Q: How does a nanobody grip a site where greasy side chains lie among carboxylates, amides and backbone groups? It has to cover the first kind without stranding the others away from water. The target is a histidine phosphatase family protein from Candidatus Uhrbacteria, possibly just one domain of it.

Target sequence: MNYNFTDSVLLVIRHGEFDKFGRMTEDSFKQALSFGQTHLSNITLAGVVISEKIRTLITAATICRGGGAQTDSGFCSLHDSGSDDIAQIKTELIKICLQIIDKNKKGVGGNLLMVTHLPILIAINKEAGGNSALVFPPLSGLMINLDPLSGKFTIIERMC

Starting nanobody: EVQLVESGGGLVEAGGSLRLSCVASGLTRRLYAMAWFRQVPGQEREFVSHINMVTGSTYYADSVKGRFTISRDNAKNAMYLQMNELKPDDTAVYYCAAHQGLRNNYFEPDGYDFWGQGTQVTVSS

Backbone model:
């Protein structure tokens, strides 16, 4: 593959809170809209990564609505292995990132939104060398640089 | 307020070398990337080189590959451009650019939030 600038910025966010009826709580809905407005205004996302759980999709869509963010590749589901095994997560995430790079601007990395679960976010933080004492309430996470050729995660900053 | 200050420009004969510097100040957040652009009067700003301030990854325009080297010093929030084997076609104002977060286009000027004043590089005959 012909890669000219493959580094991608991955915005990794814990899904919002949902009530017992499967609806996003009013507070999480407001937080997700505000998060999108703050961080994604006028941003084109190369892709959105979610899990098979509906709460990640609803959270991601709400964040995108808040920022008016558009996505070139639509939503991609991360394979759910039932595990926070970072090697499996990295393998699947790298595949998704390379597919997005191939489809968008050949050889160019992009901006990715990933809405995920707490154990996966903790594993990504650890893999990226982040502070192990960090806590991630709903709608918080990390902005990381992902090099899909090396598979290296590097923390840019914490996201609230 | 973030400020970028370039230095190191000047007059040099063809085949010579120059080293440009750009130092960032006023940072409350980490820079994600810094870049060099250049501009000849009457033309659009042209991408020269990019450095990822987080990873150190570097990228070059084809016209400067092998002759120019971009580098960083994160302790000083600085980047440098070593320009070797200079040609008259390299004559331009060189601008330092930077950004702190998500952006849509790293090879175009609208992908950067902060800009320096520019430093003139003139390569003679």
């Amino acid at each position: 593959m012909n890669y000219n600038f493959t580094d991608s910025v991955l915005l990794v966010i814990r899904h919002g809170e949902f009530d017992k009826f499967g609806r996003m709580t009013e507070d999480s809905f407001k937080q997700a809209l505000s998060f999108g407005q703050t961080h994604l205004s006028n941003i084109t996302l190369a892709g959105v990564v979610i899990s098979e759980k509906i709460r990640t999709l609803i959270t991601a869509a709400t964040i995108c609505r808040g920022g008016g963010a558009q996505t070139d590749s639509g939503f991609c589901s991360l394979h759910d292995s039932g595990s926070d095994d970072i090697a499996q997560i990295k393998t699947e995430l790298i595949k998704i990132c390379l597919q997005i790079i191939d489809k968008n601007k050949k050889g160019v990395g992009g901006n990715l939104l990933m809405v995920t679960h707490l154990p996966i976010l903790i594993a990504i933080n650890k893999e990226a060398g982040g502070n192990s004492a960090l806590v991630f309430p709903p709608l918080s996470g990390l902005m990381i640089n992902l090099d899909p050729l090396s598979g290296k995660f590097t923390i840019i900053e914490r996201m609230c | 307020e973030v400020q970028l200050v370039e230095s190191g420009g000047g007059l040099v004969e063809a085949g010579g070398s120059l080293r440009l510097s750009c130092v960032a100040s006023g940072l409350t957040r980490r820079l994600y990337a810094m870049a060099w652009f250049r501009q000849v009067p009457g033309q659009e700003r042209e991408f020269v080189s990019h450095i990822n301030m987080v990873t150190g990854s570097t990228y070059y325009a084809d016209s400067v590959k092998g002759r120019f080297t971009i580098s960083r010093d994160n302790a000083k929030n600085a980047m440098y451009l070593q320009m070797n084997e200079l040609k008259p076609d390299d004559t331009a104002v060189y601008y330092c650019a930077a950004h702190q977060g998500l952006r849509n286009n790293y090879f175009e000027p609208d992908g950067y939030d902060f800009w320096g004043q520019g430093t003139q590089v003139t390569v003679s005959s």

A: Each substitution changes that balance of shape and polarity. Every structure and every change in binding here is a prediction, with no measurement behind it. Each mutant is compared with the parent, the best design so far. Numbering runs sequentially along each chain and follows no antibody scheme.

Q: What does Y32D in CDR1 do?

A: Computed binding goes down sharply. The parent's Tyr32 lies against target Val9, Asn145 and Ile156 and hydrogen-bonds to Asn145. The mutant cannot be placed reliably, plausibly because a short carboxylate covers nonpolar surface poorly and is costly to bury.

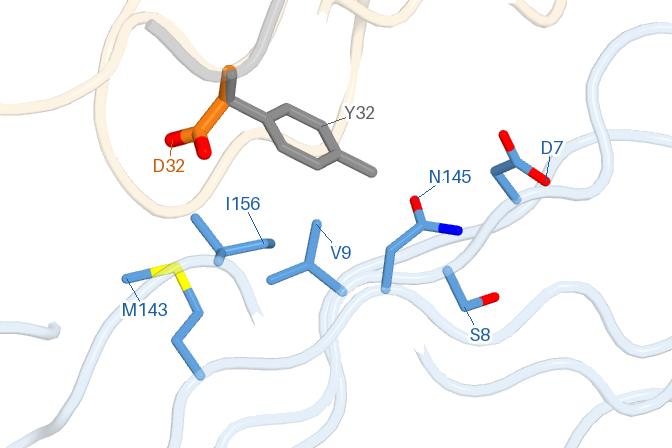
Y32D laid onto the parent's pose, with the old side chain gray, the new one orange and target residues, including Val9, Asn145 and Ile156, blue. Each close-up shows one of several predicted models, with close polar atoms joined by dashes; the text follows the consensus of the predictions, so the two can differ.

Q: What about Y59F in CDR2 with N104S in CDR3?

A: The modelled interface deteriorates badly. Binder Tyr59 rests on target Asn4 and Phe5, while binder Asn104 touches target Ile43 and hydrogen-bonds to the backbone of Asn42 and Thr44. The mutant's pose is uncertain, and the loss of the hydroxyl cannot be separated from that of the amide.

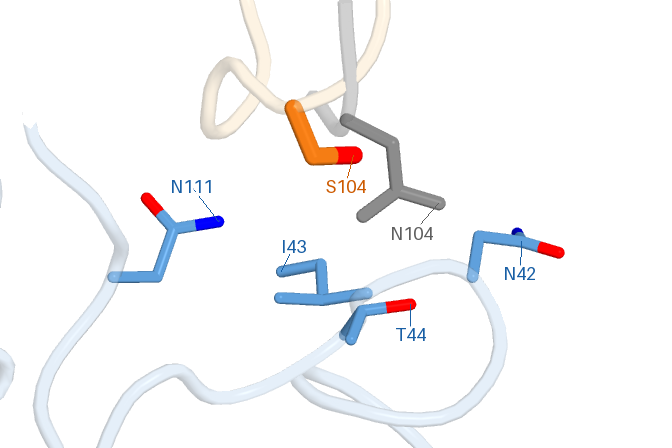
N104S beside target Asn42, Ile43 and Thr44.

Q: And L102F, in CDR3?

A: Computed binding goes down. Binder Leu102 nestles among target Val9, Ile43 and Asn111. Phenylalanine is also hydrophobic but gives no dependable pose, which suggests that a larger, flat ring fits less well.

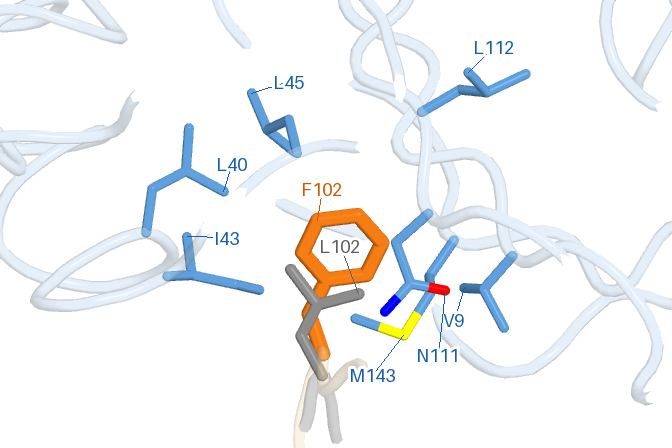
L102F among target Val9, Ile43, Asn111 and Met143.

Q: How does the neighbouring R103N fare?

A: It brings a large drop in computed binding. Binder Arg103 hydrogen-bonds to target Asn111 through its own backbone, which asparagine could also do. That contact does not explain the drop, and the mutant has no trustworthy pose to inspect.

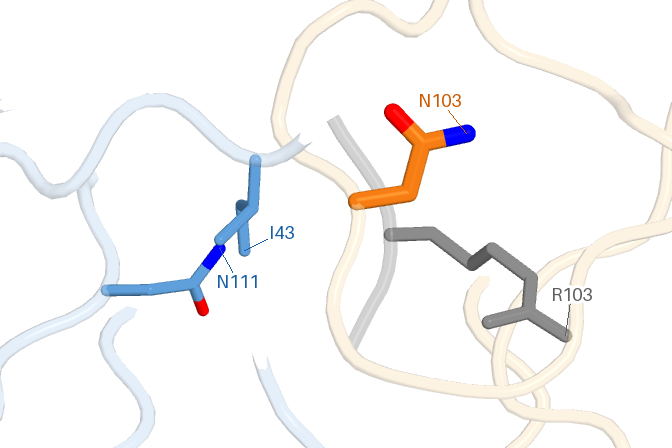
R103N near target Ile43 and Asn111.

Q: Suppose R29T in CDR1 comes with H50R in CDR2?

A: Computed binding is about level, so the parent stays. Binder position 29 loses its salt bridge to target Glu157, while position 50 exchanges contact with target Phe5 for a salt bridge to Asp7. The changes may offset each other, or both may matter little.

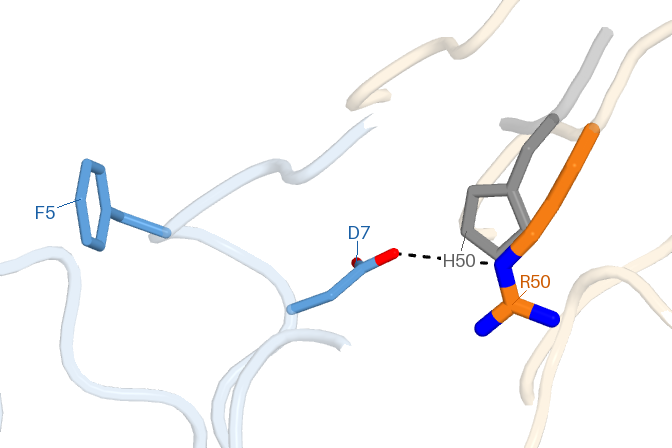
H50R with target Phe5 and Asp7.

Q: What happens with R29Y and Y32S together?

A: The modelled interface deteriorates severely, and no clear pose emerges. The binder gives up the charge that pairs with target Glu157 and the ring that covers Val9 and Ile156. Given Y32D, losing the ring is a likely contributor, though this pair does not isolate it.

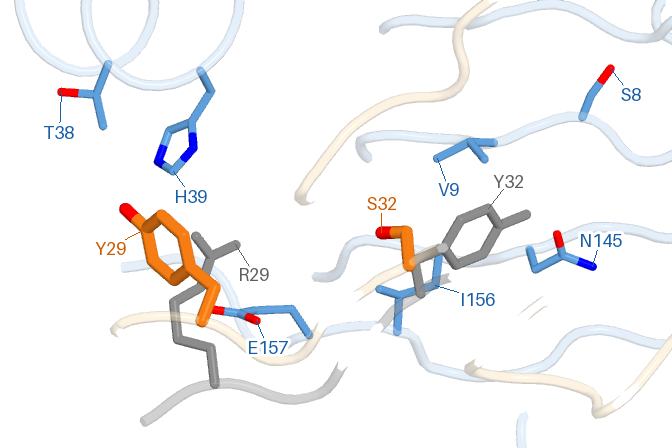
Y32S and R29Y with target Val9, Asn145, Ile156 and Glu157.

Q: What does R30P do in the same loop?

A: Computed binding goes up, and this mutant becomes the parent. Binder Arg30 hydrogen-bonds to the backbone of target Ile155, whereas Pro30 leans on Glu157. Binder Leu102 also gains target Met143, although binder Thr55 leaves target Asn145, and binder Asn104 lets go of target Asn42 and Ile43. Proline restricts the backbone and may hold CDR1 in a suitable shape.

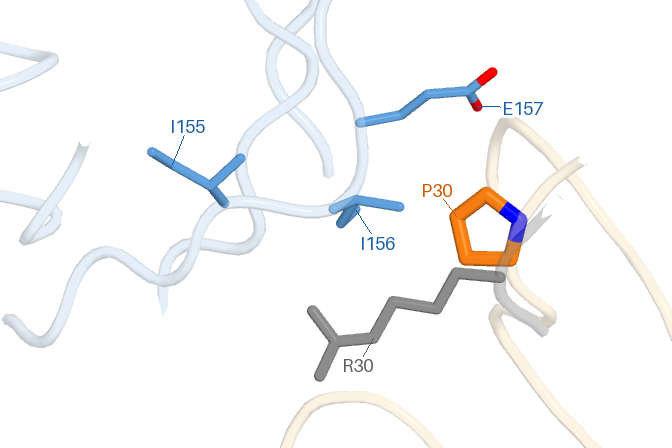
R30P beside target Ile155, Ile156 and Glu157.

Q: What about V54A in CDR2 with R103L in CDR3?

A: The modelled interface improves, and both substitutions are carried forward. In the Pro30 parent, Arg103 hydrogen-bonds to the backbone of target Phe5, Asp7 and Gly109 and lies along Ser8, Val9 and Gly110. Leu103 only grazes target Ile43 and Asn111, and Ala54 retains little of valine's contact with target Thr154 and Ile156.

Those losses hardly explain a gain. However, binder Thr55 now meets target Asn145 and Thr154, and binder Asn104 regains its bond to target Asn42, so the loops may settle better. Neither substitution can be credited alone.

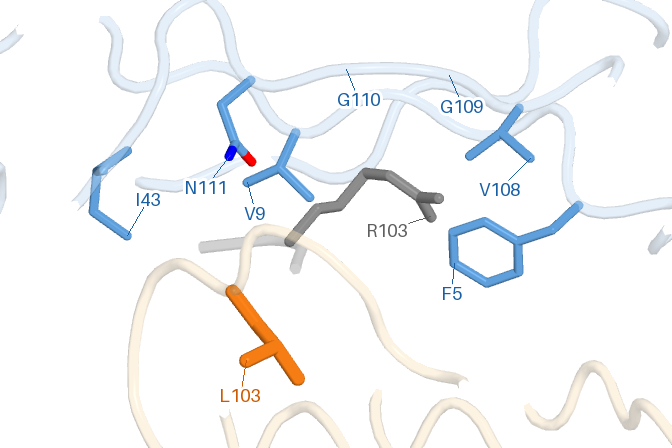
R103L with target Val9, Ile43, Gly109 and Asn111.

Q: And H99R, in CDR3?

A: Computed binding goes down. Binder His99 has no stable partner on the target, and arginine merely brushes target Ile43. Binder Tyr59 even gains target Tyr3, so the contacts leave the decline unexplained.

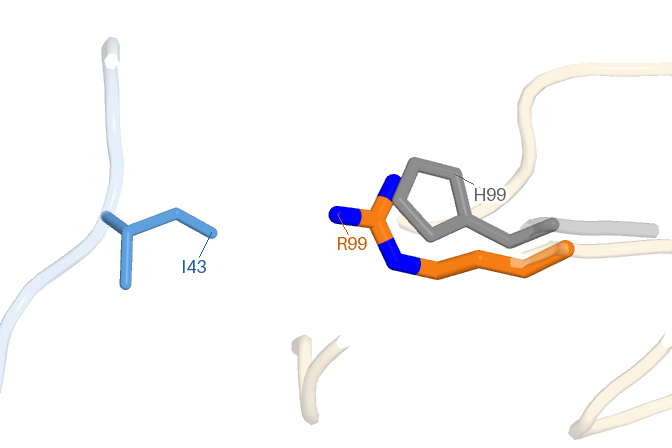
H99R near target Ile43.

Q: How do G101A and F107I, both in CDR3, fare?

A: There is a steep fall in computed binding. The parent's Gly101 skims target Met143, and its Phe107 sits against target Tyr3 and Phe5. An added methyl could crowd the loop, or branched isoleucine could fit poorly, but without a settled pose both remain guesses.

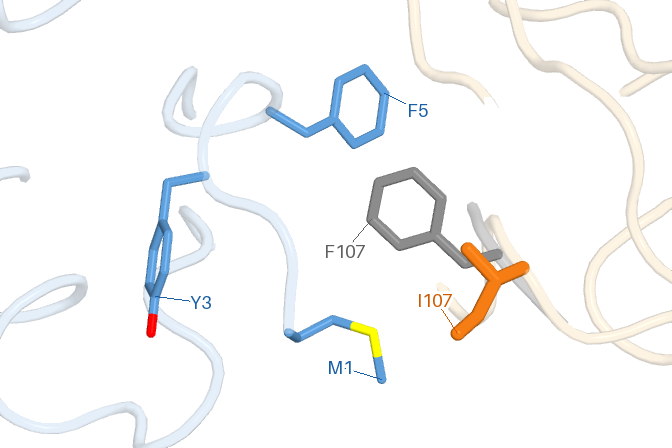
F107I with target Met1, Tyr3 and Phe5.

Q: What comes of L31I in CDR1?

A: The modelled interface is essentially unchanged, and the parent keeps Leu31. Neither isomer makes lasting contact with the target, which fits a neutral result.

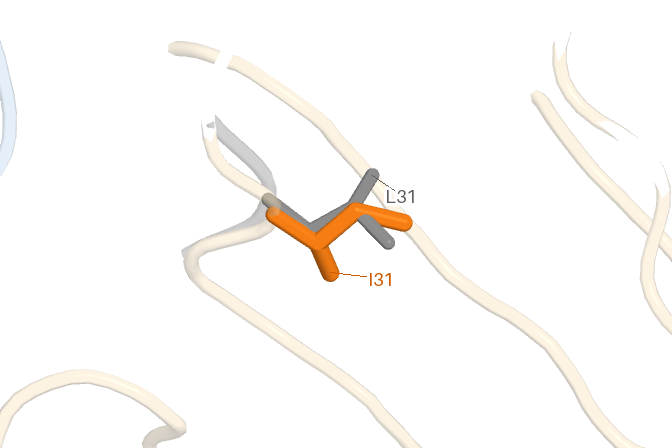
L31I, with no target residue close enough to be drawn.

Q: Suppose Y32R is paired with G101D?

A: Computed binding goes far down. In this parent, Tyr32 covers target Val9, Met143, Asn145 and Ile156, and binder Gly101 lies close to the same methionine. The mutant's placement is unresolved, but both substitutions bring charge toward a largely nonpolar patch, which probably suits it poorly.

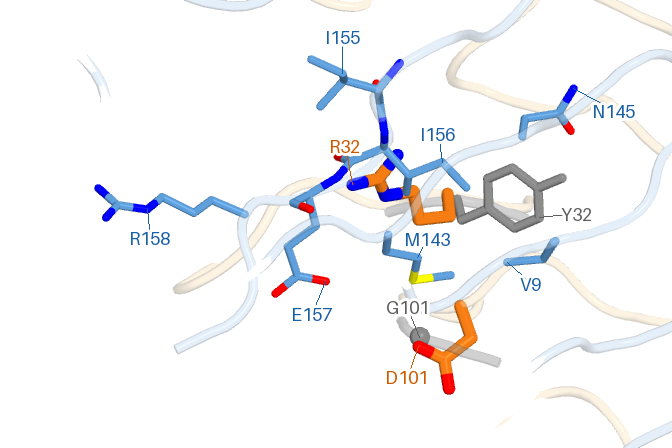
Y32R and G101D laid onto the parent's pose, near target Val9, Met143, Asn145 and Ile156.

Q: What does L102T do?

A: The modelled interface deteriorates greatly. The parent's Leu102 touches target Val9, Ile43, Asn111 and Met143, while threonine yields no reliable pose. Shorter and partly polar, it presumably underfills this space. Taken with L102F, that suggests a need for both the shape and the greasiness of leucine.

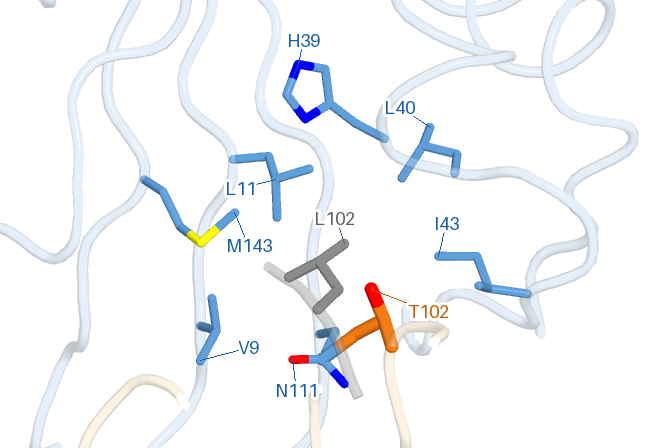
L102T among target Val9, Ile43, Asn111 and Met143.

Q: What about P30K in CDR1 with N52T in CDR2?

A: Computed binding drops steeply. Binder Lys30 loses proline's contact with target Glu157 and scarcely reaches Ile156. Binder Thr52 touches target Phe5 in place of asparagine's hydrogen bond to Asn145. Binder Thr55 and Ser57 gain bonds to target Asp7, and Ser57 meets target Phe5 as binder Phe107 leaves it. The interface seems to rearrange, and the new hydrogen bonds do not make up the cost.

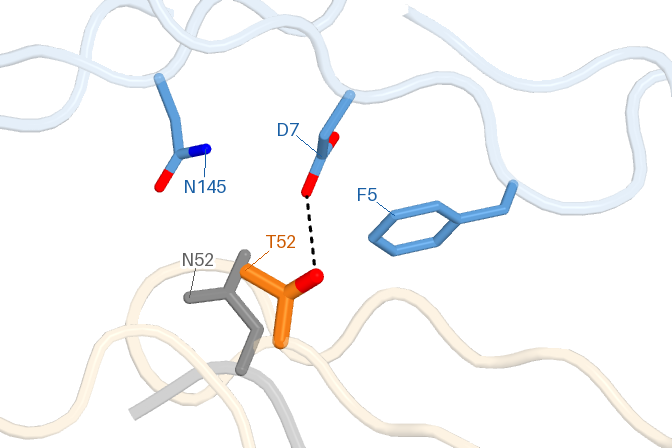
N52T with target Phe5, Asp7 and Asn145.

Q: And R29N in CDR1 with Y106D in CDR3?

A: The result is a major deterioration of the modelled interface, with no credible pose. The parent's Arg29 pairs with target Glu157, and its Tyr106 rests on target Phe5. Besides removing those side chains, the pair may put a carboxylate near target Asp7, where like charges would repel.

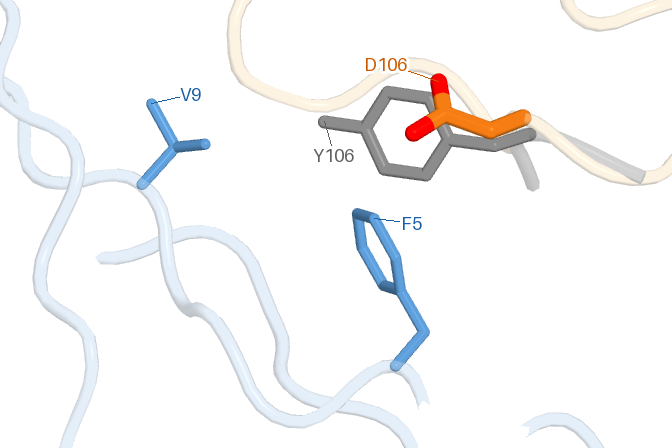
Y106D laid onto the parent's pose, with target Phe5 and Val9.

Q: How does Y59H with L102N turn out?

A: Computed binding goes down heavily. Binder Tyr59 normally covers target Asn4 and Phe5, and binder Leu102 sits by target Val9, Ile43 and Met143. The mutant's position is indeterminate. An amide in leucine's place would plausibly share threonine's problem, though His59 may contribute too.

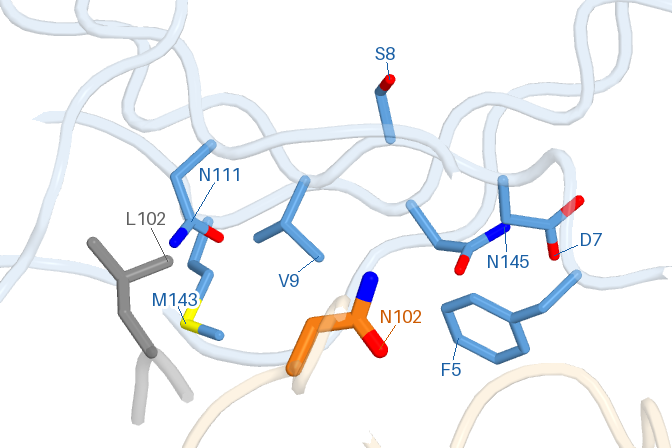
L102N laid onto the parent's pose, near target Val9, Asn111 and Met143.

Q: What happens with L102I and Y106R?

A: The modelled interface deteriorates. Binder Ile102 keeps target Val9, Ile43 and Asn111 but misses Met143. Binder Arg106 gives up tyrosine's contact with target Phe5 and only skirts Asp7 and Gly107. Binder Asn52 gains a hydrogen bond to target Asp7, but the lost packing may outweigh it.

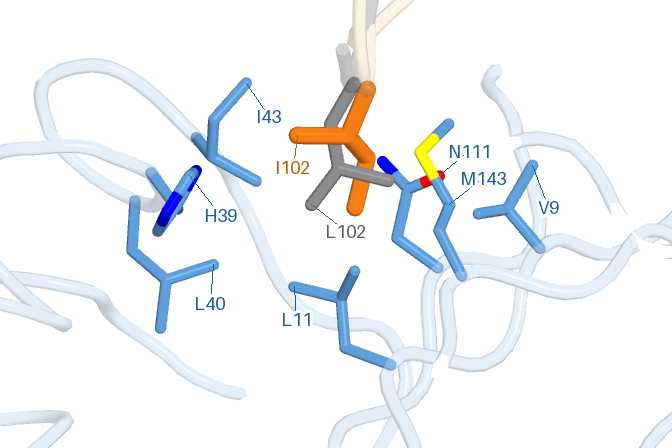
L102I among target Val9, Ile43, Asn111 and Met143.

Q: And Y106R with F107G?

A: Computed binding goes up, and both substitutions are kept. Binder Arg106 now lies on target Phe5, hydrogen-bonds to the backbone of Phe5 and Asp7, and forms a salt bridge with Asp7. Binder Gly107 retains little of the ring's contact with target Tyr3 and Phe5. Elsewhere, binder Ala54 gains target Ile156 and binder Leu103 gains target Ser8 and Val9, while binder Asn104 releases target Asn42, Ile43 and Thr44.

Arginine makes these bonds here but not in the mutant with Ile102 and Phe107. Glycine may supply room or flexibility, and keeping Leu102 may matter as well.

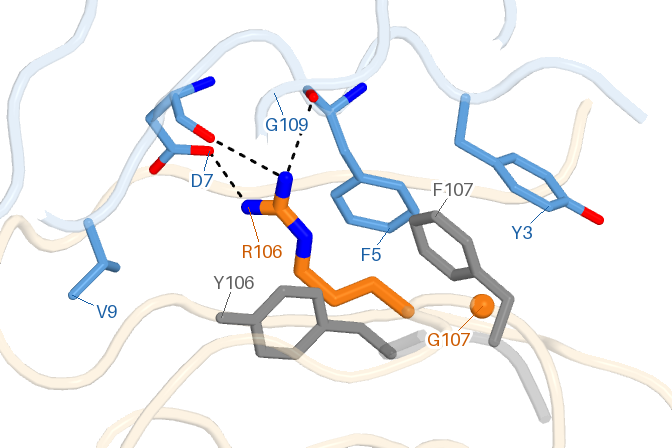
Y106R and F107G with target Tyr3, Phe5 and Asp7.

Q: Which design is best overall?

A: The one carrying R30P, V54A, R103L, Y106R and F107G. Its computed binding is far above that of the start, and its interface is predicted with confidence.

Final nanobody: EVQLVESGGGLVEAGGSLRLSCVASGLTRPLYAMAWFRQVPGQEREFVSHINMATGSTYYADSVKGRFTISRDNAKNAMYLQMNELKPDDTAVYYCAAHQGLLNNRGEPDGYDFWGQGTQVTVSS

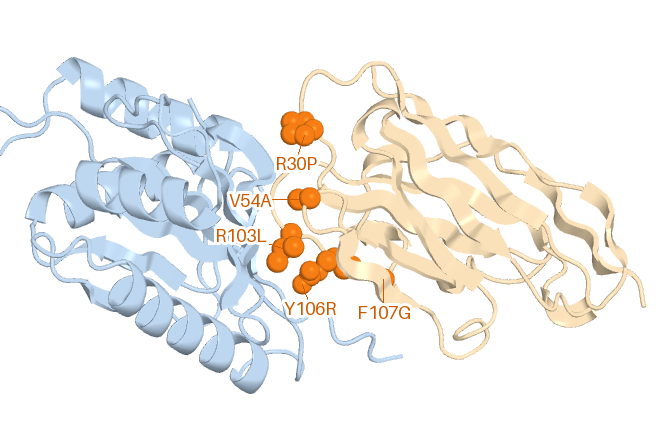
The whole final complex, with the target pale blue, the binder pale orange and side chains that differ from the start as orange spheres.

Q: So what does this target want from a binder?

A: The predictions favor close nonpolar cover around target Val9. Binder Tyr32 supplies a ring that also reaches target Ile156, plus a hydrogen bond to Asn145. Binder Leu102 fits between target Val9, Ile43 and Met143, with binder Leu103 alongside, its backbone bonded to target Asn111.

Around target Phe5 and Asp7, they favor packing combined with matched polar groups: the binder's aromatic Tyr59 and His50, its hydrogen-bonding Asn52, and its Arg106 when accompanied by Gly107. Binder framework residue Phe47 covers target Tyr3. Along target Thr154 to Glu157, the preferred binder offers compact Pro30, Ala54 and Thr55, plus a salt bridge from Arg29 that may be dispensable.

The models argue against replacing binder Tyr32 with a small or charged residue, and against making Leu102 polar or bulkier. Asparagine at binder position 103 and arginine at 99 also lower computed binding, as does every mutant that adds an aspartate. Extra hydrogen bonds alone do not ensure a better modelled interface, and they seem to help when the nonpolar core stays in place.